Side chains at the interface between a minibinder and ribosomal protein uL23

A lysine stands out from one strand of the target, the archaeal large ribosomal subunit protein uL23, and a cluster of acidic binder side chains gathers around it. The binder is a helical minibinder of 83 residues. All structures and outcomes here are computed predictions, and none has been tested by experiment.

Target sequence: MSIETFAILKHPLTTEKNVKLMQNENKLVFVVDRRASKIEIKKAAEELFKIKITKINTCILPSGKKKAYLKLSAETPAIDVATQLGLL

Starting binder sequence: PPHLTQDQREDIVLEIVDLAAELVKNGPDQRAIDRVKELIRMVGHNPATRRELRWVLRMIGKFAEGKVAEYIQEFLEILEAAQ

Computed backbone of the complex, before any changes:
């Protein structure tokens, strides 16, 4: 793991909408580099958090920012990961 | 005080992340340090933004040494002082 991980994973999103995704869909949400591929995002997140990511969806907002929705395996509740990381 | 939209706060967080990572990679830069402090004061009152920045600065700080580690700790102190 290196500081270059933050060239890909910029920061998490912890607004109420994103907390509901943790609870209801087992997803974490990050703002990521616009140019990052899903493969790069998955690798960076799994290295950083030591978790298994089962699916990644991305979208580019009208602002030009890219969001990544990281679906975690059922044995790894997203709310628990967020709590361990100090996000909640 | 000016009202910031969520998109504007997110843009500011992105700038802070990029500047802090550059400080770790390249060493102290007073203009970057001053800019980070200014940006934290602009957004540090928002509860979600505070949680996001606390996490990011703590994580980036794990890679910091010497004077840069001291500046990142100072950023965290400014963040925690914001209300």
């Amino acid at each position: 793991m290196s500081i270059e991980t933050f060239a890909i994973l910029k920061h998490p999103l912890t607004t109420e909408k994103n907390v509901k995704l943790m609870q209801n869909e087992n997803k974490l949400v990050f703002v990521v580099d616009r140019r990052a591929s899903k493969i790069e995002i998955k690798k960076a997140a799994e290295e950083l958090f030591k978790i298994k990511i089962t699916k990644i969806n991305t979208c580019i907002l009208p602002s030009g920012k890219k969001k990544a929705y990281l679906k975690l395996s059922a044995e790894t509740p997203a709310i628990d990961v967020a709590t361990q990381l100090g996000l909640l | 005080p000016p009202h910031l939209t969520q998109d504007q706060r997110e843009d500011i967080v992105l700038e802070i992340v990029d500047l802090a990572a550059e400080l770790v990679k390249n060493g102290p830069d007073q203009r970057a340090i001053d800019r980070v402090k200014e940006l934290i004061r602009m957004v540090g009152h928002n509860p979600a933004t505070r949680r996001e920045l606390r996490w990011v600065l703590r994580m980036i700080g794990k890679f910091a040494e010497g004077k840069v580690a001291e500046y990142i700790q100072e950023f965290l102190e400014i963040l925690e002082a914001a209300q």

That lysine is target K65, and its partners are D7, E10 and D11 on binder helix 1. On binder helix 3, E52 hydrogen-bonds to the target loop at T14, while W55 lies among hydrophobic target residues including F6, P12, L48 and F49. Both helices also reach target I3, near the N-terminus. Each step makes one or more swaps in the template, meaning the best binder so far, and is judged against it.

Step 1. The binder carrying Q6Y+A21G is predicted to underperform the template in binding the target. Both positions lie on helix 1. Binder Q6 only grazes target T15, and the larger tyrosine does little more, brushing L13 and T15. Glycine removes the methyl group that binder A21 rests against target I3. Binder E10 gains a hydrogen bond to target H11, but other contacts go, including the salt bridge from binder K25 to target E4. Glycine may also loosen the helix, though the effects of the two swaps cannot be separated. Neither is kept.

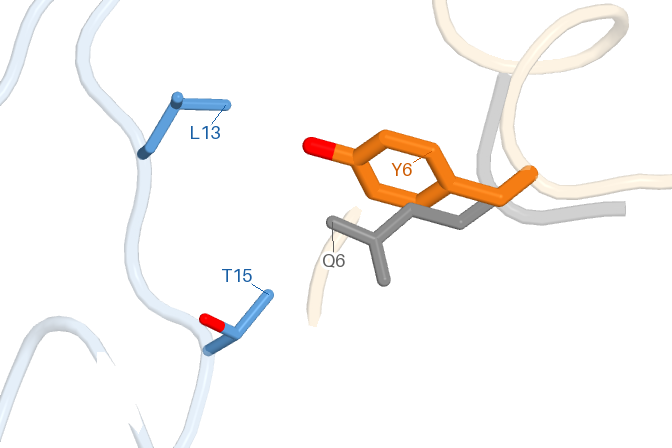
Binder swap Q6Y beside target L13 and T15, with the old side chain in gray, the new one in orange and target residues in blue. These views use one predicted model apiece and draw its polar contacts as dashes; some don't hold up in repeat predictions, and the text doesn't count them.

Step 2. There is reason to expect that E10F makes binding weaker. On helix 1, phenylalanine lies against target L13 and K65 as glutamate does, but it cannot form the salt bridge to K65. The backbone hydrogen bond between binder D7 and that lysine also disappears. Packing alone apparently cannot replace the charge, so E10 stays.

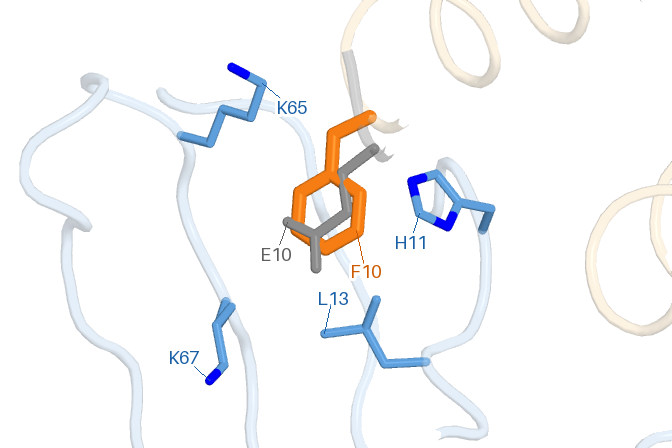
Binder swap E10F with target H11, L13, K65 and K67.

Step 3. If R31A+M59Q is engineered into the binder, the target is predicted to find it a far tighter partner. Binder position 31, on helix 2, has no lasting contact with the target as either residue. Position 59, on helix 3, leans on target F6 both before and after the swap. Elsewhere, binder E10 gains a salt bridge to target K67, but the contacts at the swapped positions do not explain so large a gain. Both swaps enter the template.

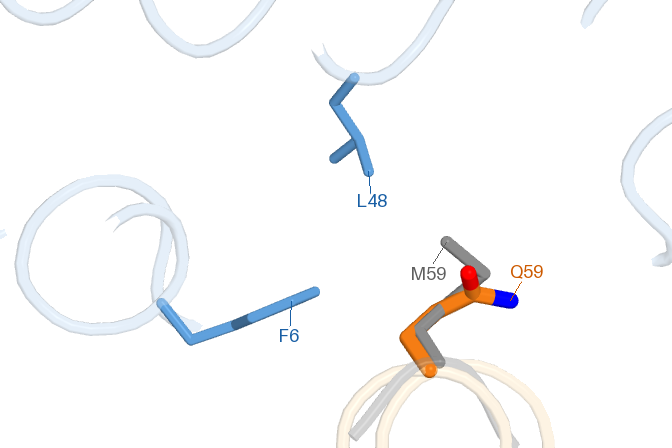
Binder swap M59Q with target F6 and L48.

Step 4. With Q59M, the binder is predicted to fall far short of the template in binding. The restored methionine touches target L48 as well as F6, yet binder E10 loses its bridge to target K67, and binder W55 loses its hydrogen bond to the backbone of target L85. Because binder A31 remains, this comparison isolates position 59 and favors glutamine in this setting, perhaps through a small shift in how the binder sits. Q59 stays.

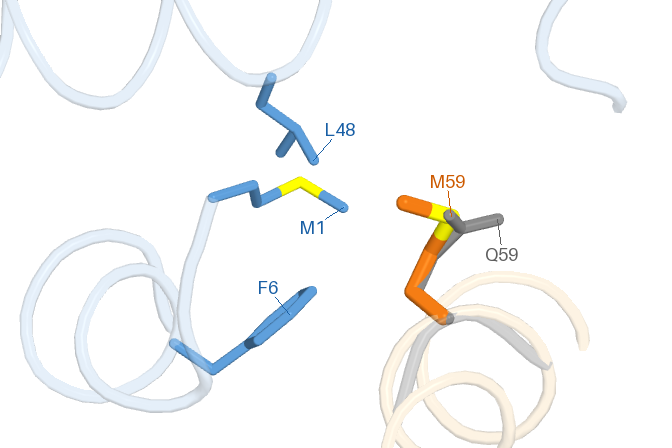
Binder swap Q59M with target M1, F6 and L48.

Step 5. We can expect D7Y+F63L to make binding much weaker. On helix 1, tyrosine gives up the salt bridge and backbone hydrogen bond that D7 makes with target K65, and nearby binder E10 loses its packing against K65 and its bridge to target K67. On helix 3, leucine keeps the phenylalanine's contacts with target M1, S2 and I3 and adds F6. The disrupted acidic cluster is the likelier cause, although neither swap is tested alone. Both are dropped.

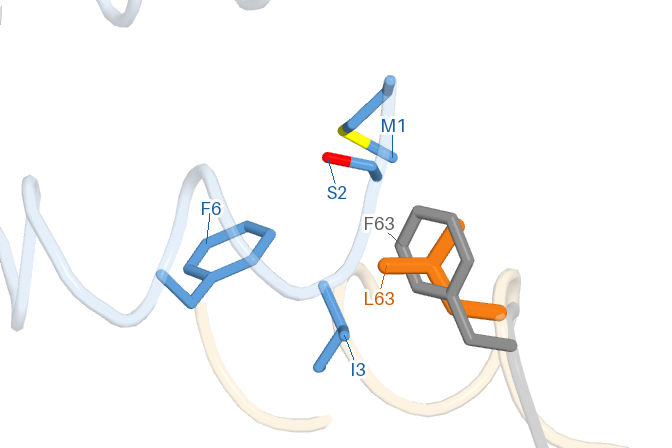
Binder swap F63L with target M1, S2, I3 and F6.

Step 6. With D7I+I60A built in, the binder is modelled as a far looser partner for the target. Isoleucine has no charge to offer target K65 and scarcely reaches it, and binder E10 suffers the same losses as in step 5. On helix 3, shortening I60 to alanine keeps the contact with target F6 but gives up I3. Lost charge pairing and lost hydrophobic cover may both contribute. The template is unchanged.

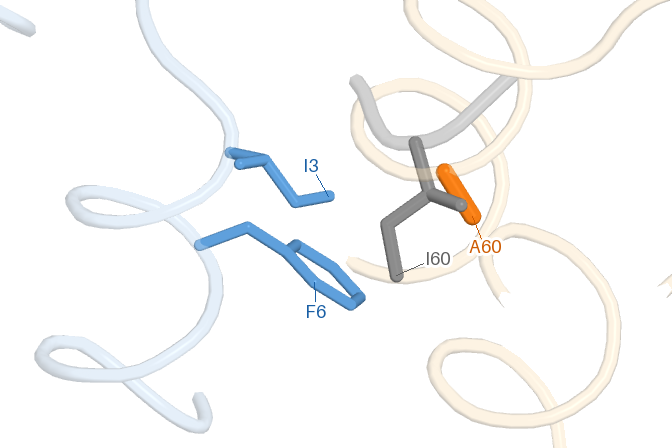
Binder swap I60A with target I3 and F6.

Step 7. The binder carrying D11N underperforms the template in predicted binding. Asparagine is nearly the size of aspartate and still reaches target K65 from helix 1, but a neutral hydrogen bond replaces the salt bridge. Since no other contact changes, this is a clean suggestion that the negative charge itself matters. D11 stays.

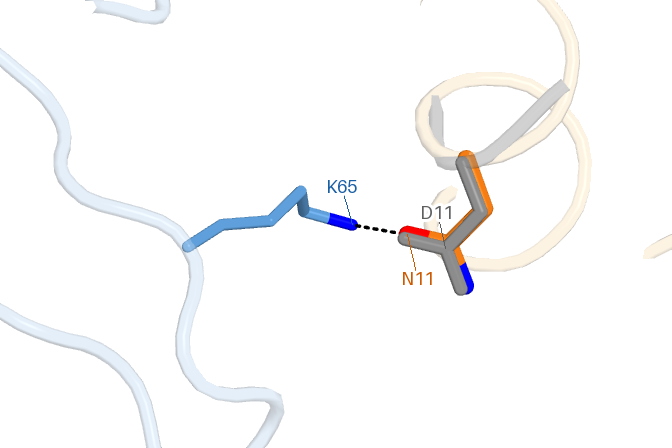
Binder swap D11N with target K65.

Step 8. There is reason to expect that V13S makes binding stronger. Valine and serine both sit against target H11 from helix 1, and with serine in place binder V17, one turn along, also meets that histidine. A small polar side chain may suit the imidazole ring better, or may leave room for the helix to settle against it. S13 joins the template.

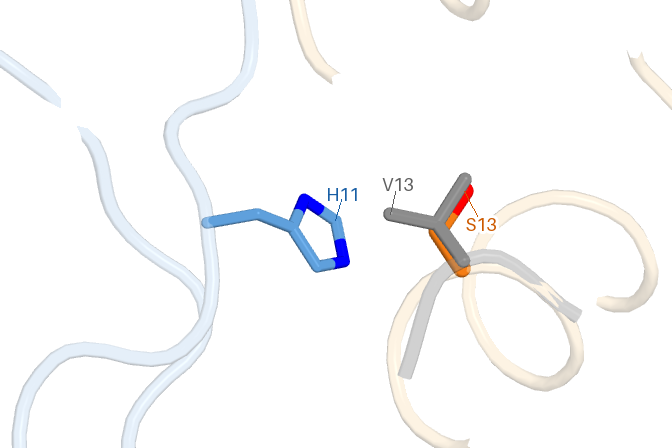
Binder swap V13S with target H11.

Step 9. If D7E+F63P is introduced, the target is expected to find the binder a looser partner. Glutamate keeps the charge at position 7, but the longer side chain hydrogen-bonds to target S63 and gives up the links to K65, so reach may matter as well as charge. Proline trades the packing against target M1, S2 and I3 for a glancing touch on I3, and it tends to distort helices. Binder V17 also loses target H11. Either swap could be responsible, and neither is kept.

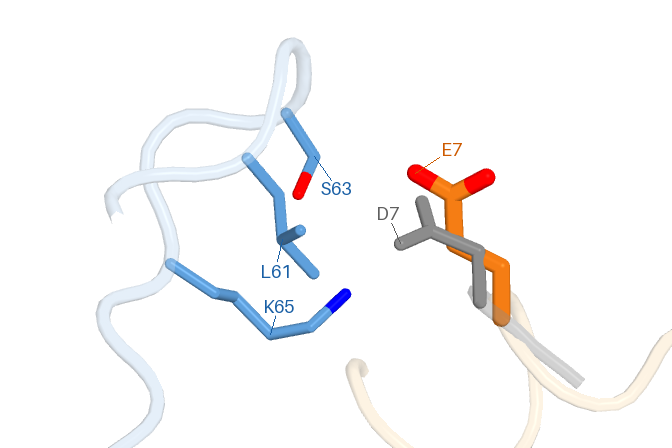
Binder swap D7E with target L61, S63 and K65.

Step 10. Carrying L14Q, the binder is computed to bind far less well than the template. From helix 1, leucine nestles against target K10, V31 and K65, whereas glutamine only skims K65, and binder V17 again loses target H11. Lysines have long hydrocarbon stems, and together with the valine these probably make a nonpolar patch that an amide fits poorly. L14 stays.

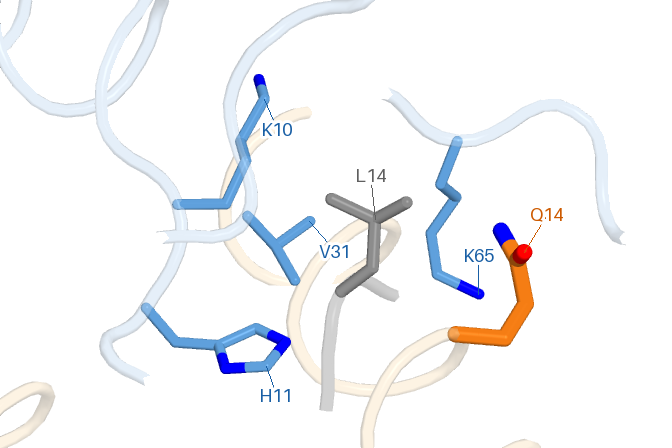
Binder swap L14Q with target K10, H11, V31 and K65.

Step 11. The swaps A21V+F63L are expected to make binding stronger. In the current template, binder A21 has no stable target contact, while valine reaches from helix 1 to target I3 and F6. On helix 3, leucine again adds target F6 to the contacts with M1, S2 and I3. Better cover of this hydrophobic patch plausibly outweighs the loss of the hydrogen bond from binder W55 to the backbone of target L85. Credit belongs to the pair, and both enter the template.

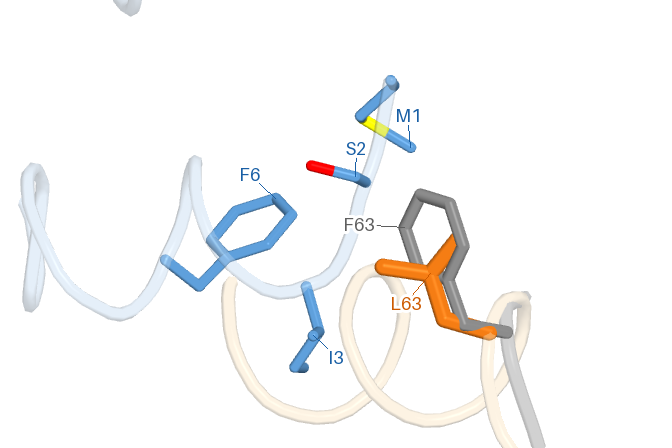
Binder swap F63L beside target M1, S2, I3 and F6.

Step 12. Engineering in D7N+E52G gives the target a far looser predicted partner. Asparagine keeps hydrogen bonding to target K65 but forfeits the salt bridge. On helix 3, binder E52 lies along target P12, L13 and T14 and hydrogen-bonds to both the backbone and side chain of T14, while glycine leaves only faint contact with P12 and T14. A backbone hydrogen bond gained between binder A48 and target T14 apparently cannot make up for the combined losses. Both swaps are dropped.

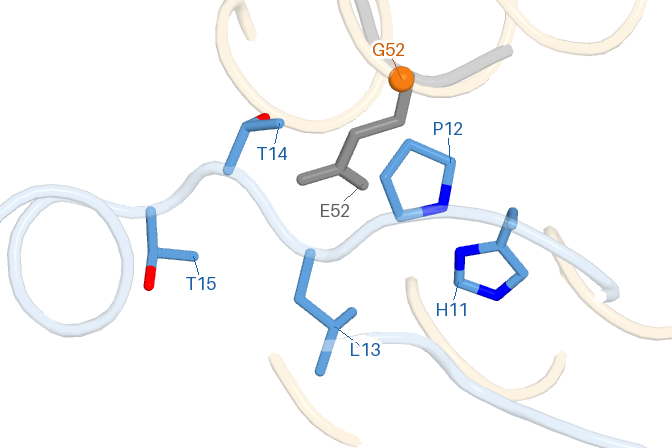
Binder swap E52G with target H11, P12, L13, T14 and T15.

Step 13. The binder carrying K25G roughly matches the template in predicted binding. Glycine removes both the packing against target I3 and the salt bridge to target E4, at little apparent cost. This helix 1 position may be exposed enough that water weakens its charge pairing, a reminder that salt bridges differ in value. With no gain from the swap, the template keeps K25.

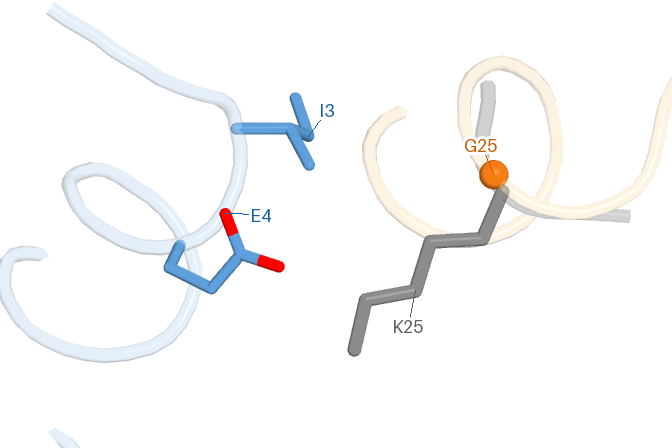
Binder swap K25G with target I3 and E4.

Step 14. There is reason to expect that E52Y makes binding much weaker. The variant cannot be placed reliably on the target, so its contacts are unknown. A bulky ring presumably cannot reproduce the way glutamate fits along target P12, L13 and T14 and accepts hydrogen bonds from T14. That reading also agrees with the glycine variant in step 12. E52 stays.

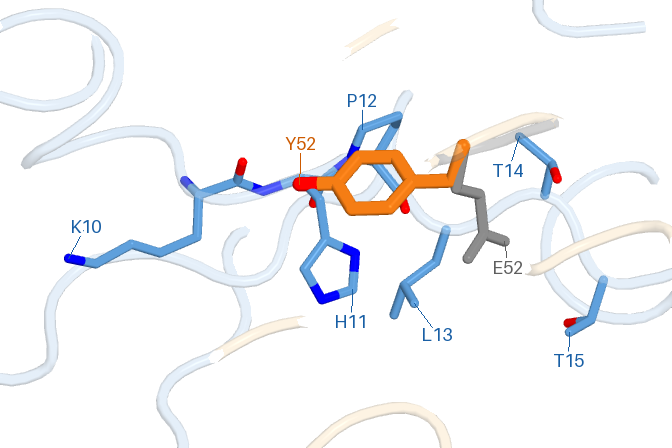
Binder swap E52Y, with the variant laid onto the template's pose, beside target K10, H11, P12, L13, T14 and T15.

Step 15. If D11Y+L63F is engineered in, the target is predicted to find the binder a looser partner. Tyrosine loses the salt bridge to target K65 and hardly meets that residue. Binder L14 also slips off K65, and binder V17 off target H11. Phenylalanine at position 63 touches the same target residues as leucine, so suspicion falls mainly on D11Y, in line with step 7. Neither swap is kept.

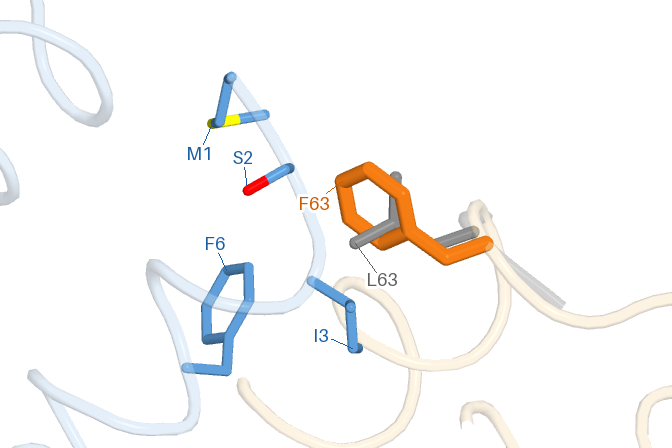
Binder swap L63F with target M1, S2, I3 and F6.

Step 16. With Q59M made in the current template, the binder is predicted to bind about as well as before. Both side chains rest on target F6, and no other contact changes. The same swap is very costly in step 4, before the binder has S13, V21 and L63, so the value of glutamine here appears to depend on the rest of the design. The template keeps Q59.

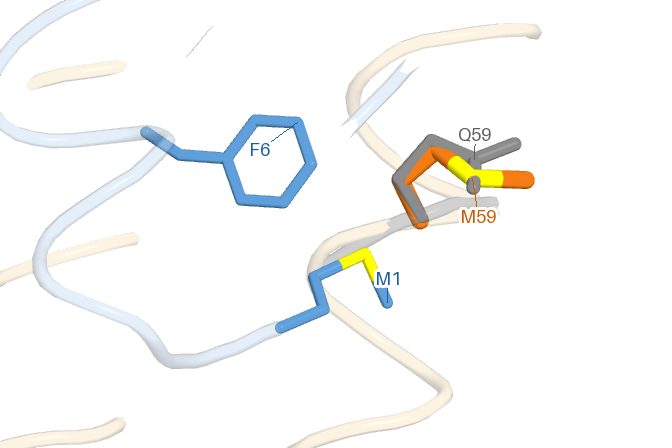
Binder swap Q59M with target M1 and F6.

The best design overall is the template from step 11, which carries V13S+A21V+R31A+M59Q+F63L. It is predicted to bind far better than the starting binder, and its interface is modelled with confidence.

Final binder sequence: PPHLTQDQREDISLEIVDLAVELVKNGPDQAAIDRVKELIRMVGHNPATRRELRWVLRQIGKLAEGKVAEYIQEFLEILEAAQ

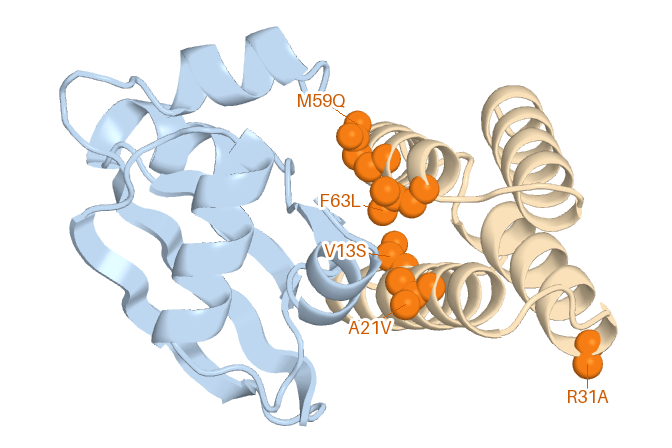
The whole final complex, with the target in pale blue, the binder in pale orange and the side chains that differ from the start as orange spheres.

On binder helix 1, the predictions favor acidic side chains around target K65, namely aspartate at 7 and 11 and glutamate at 10. Single swaps support E10 and D11, while D7 is only ever changed alongside another position. Beside this cluster, they favor leucine at 14 against target K10, V31 and K65, and a small polar serine at 13 facing target H11.

On binder helix 3, they favor glutamate at 52 to hold the target loop at T14. Binder W55 occupies a broad hydrophobic patch, though no swap tests it. Over target I3 and F6, the preferred set is aliphatic, with binder V21, I60 and L63, each judged only in paired swaps. Glutamine at 59 equals or beats methionine depending on the template, and binder K25 appears dispensable. The changes the predictions argue against are neutralizing the acidic cluster, putting an amide at 14 and replacing E52 with a bulky ring, and, less certainly, lengthening D7 or placing glycine at 21 or 52 or proline at 63.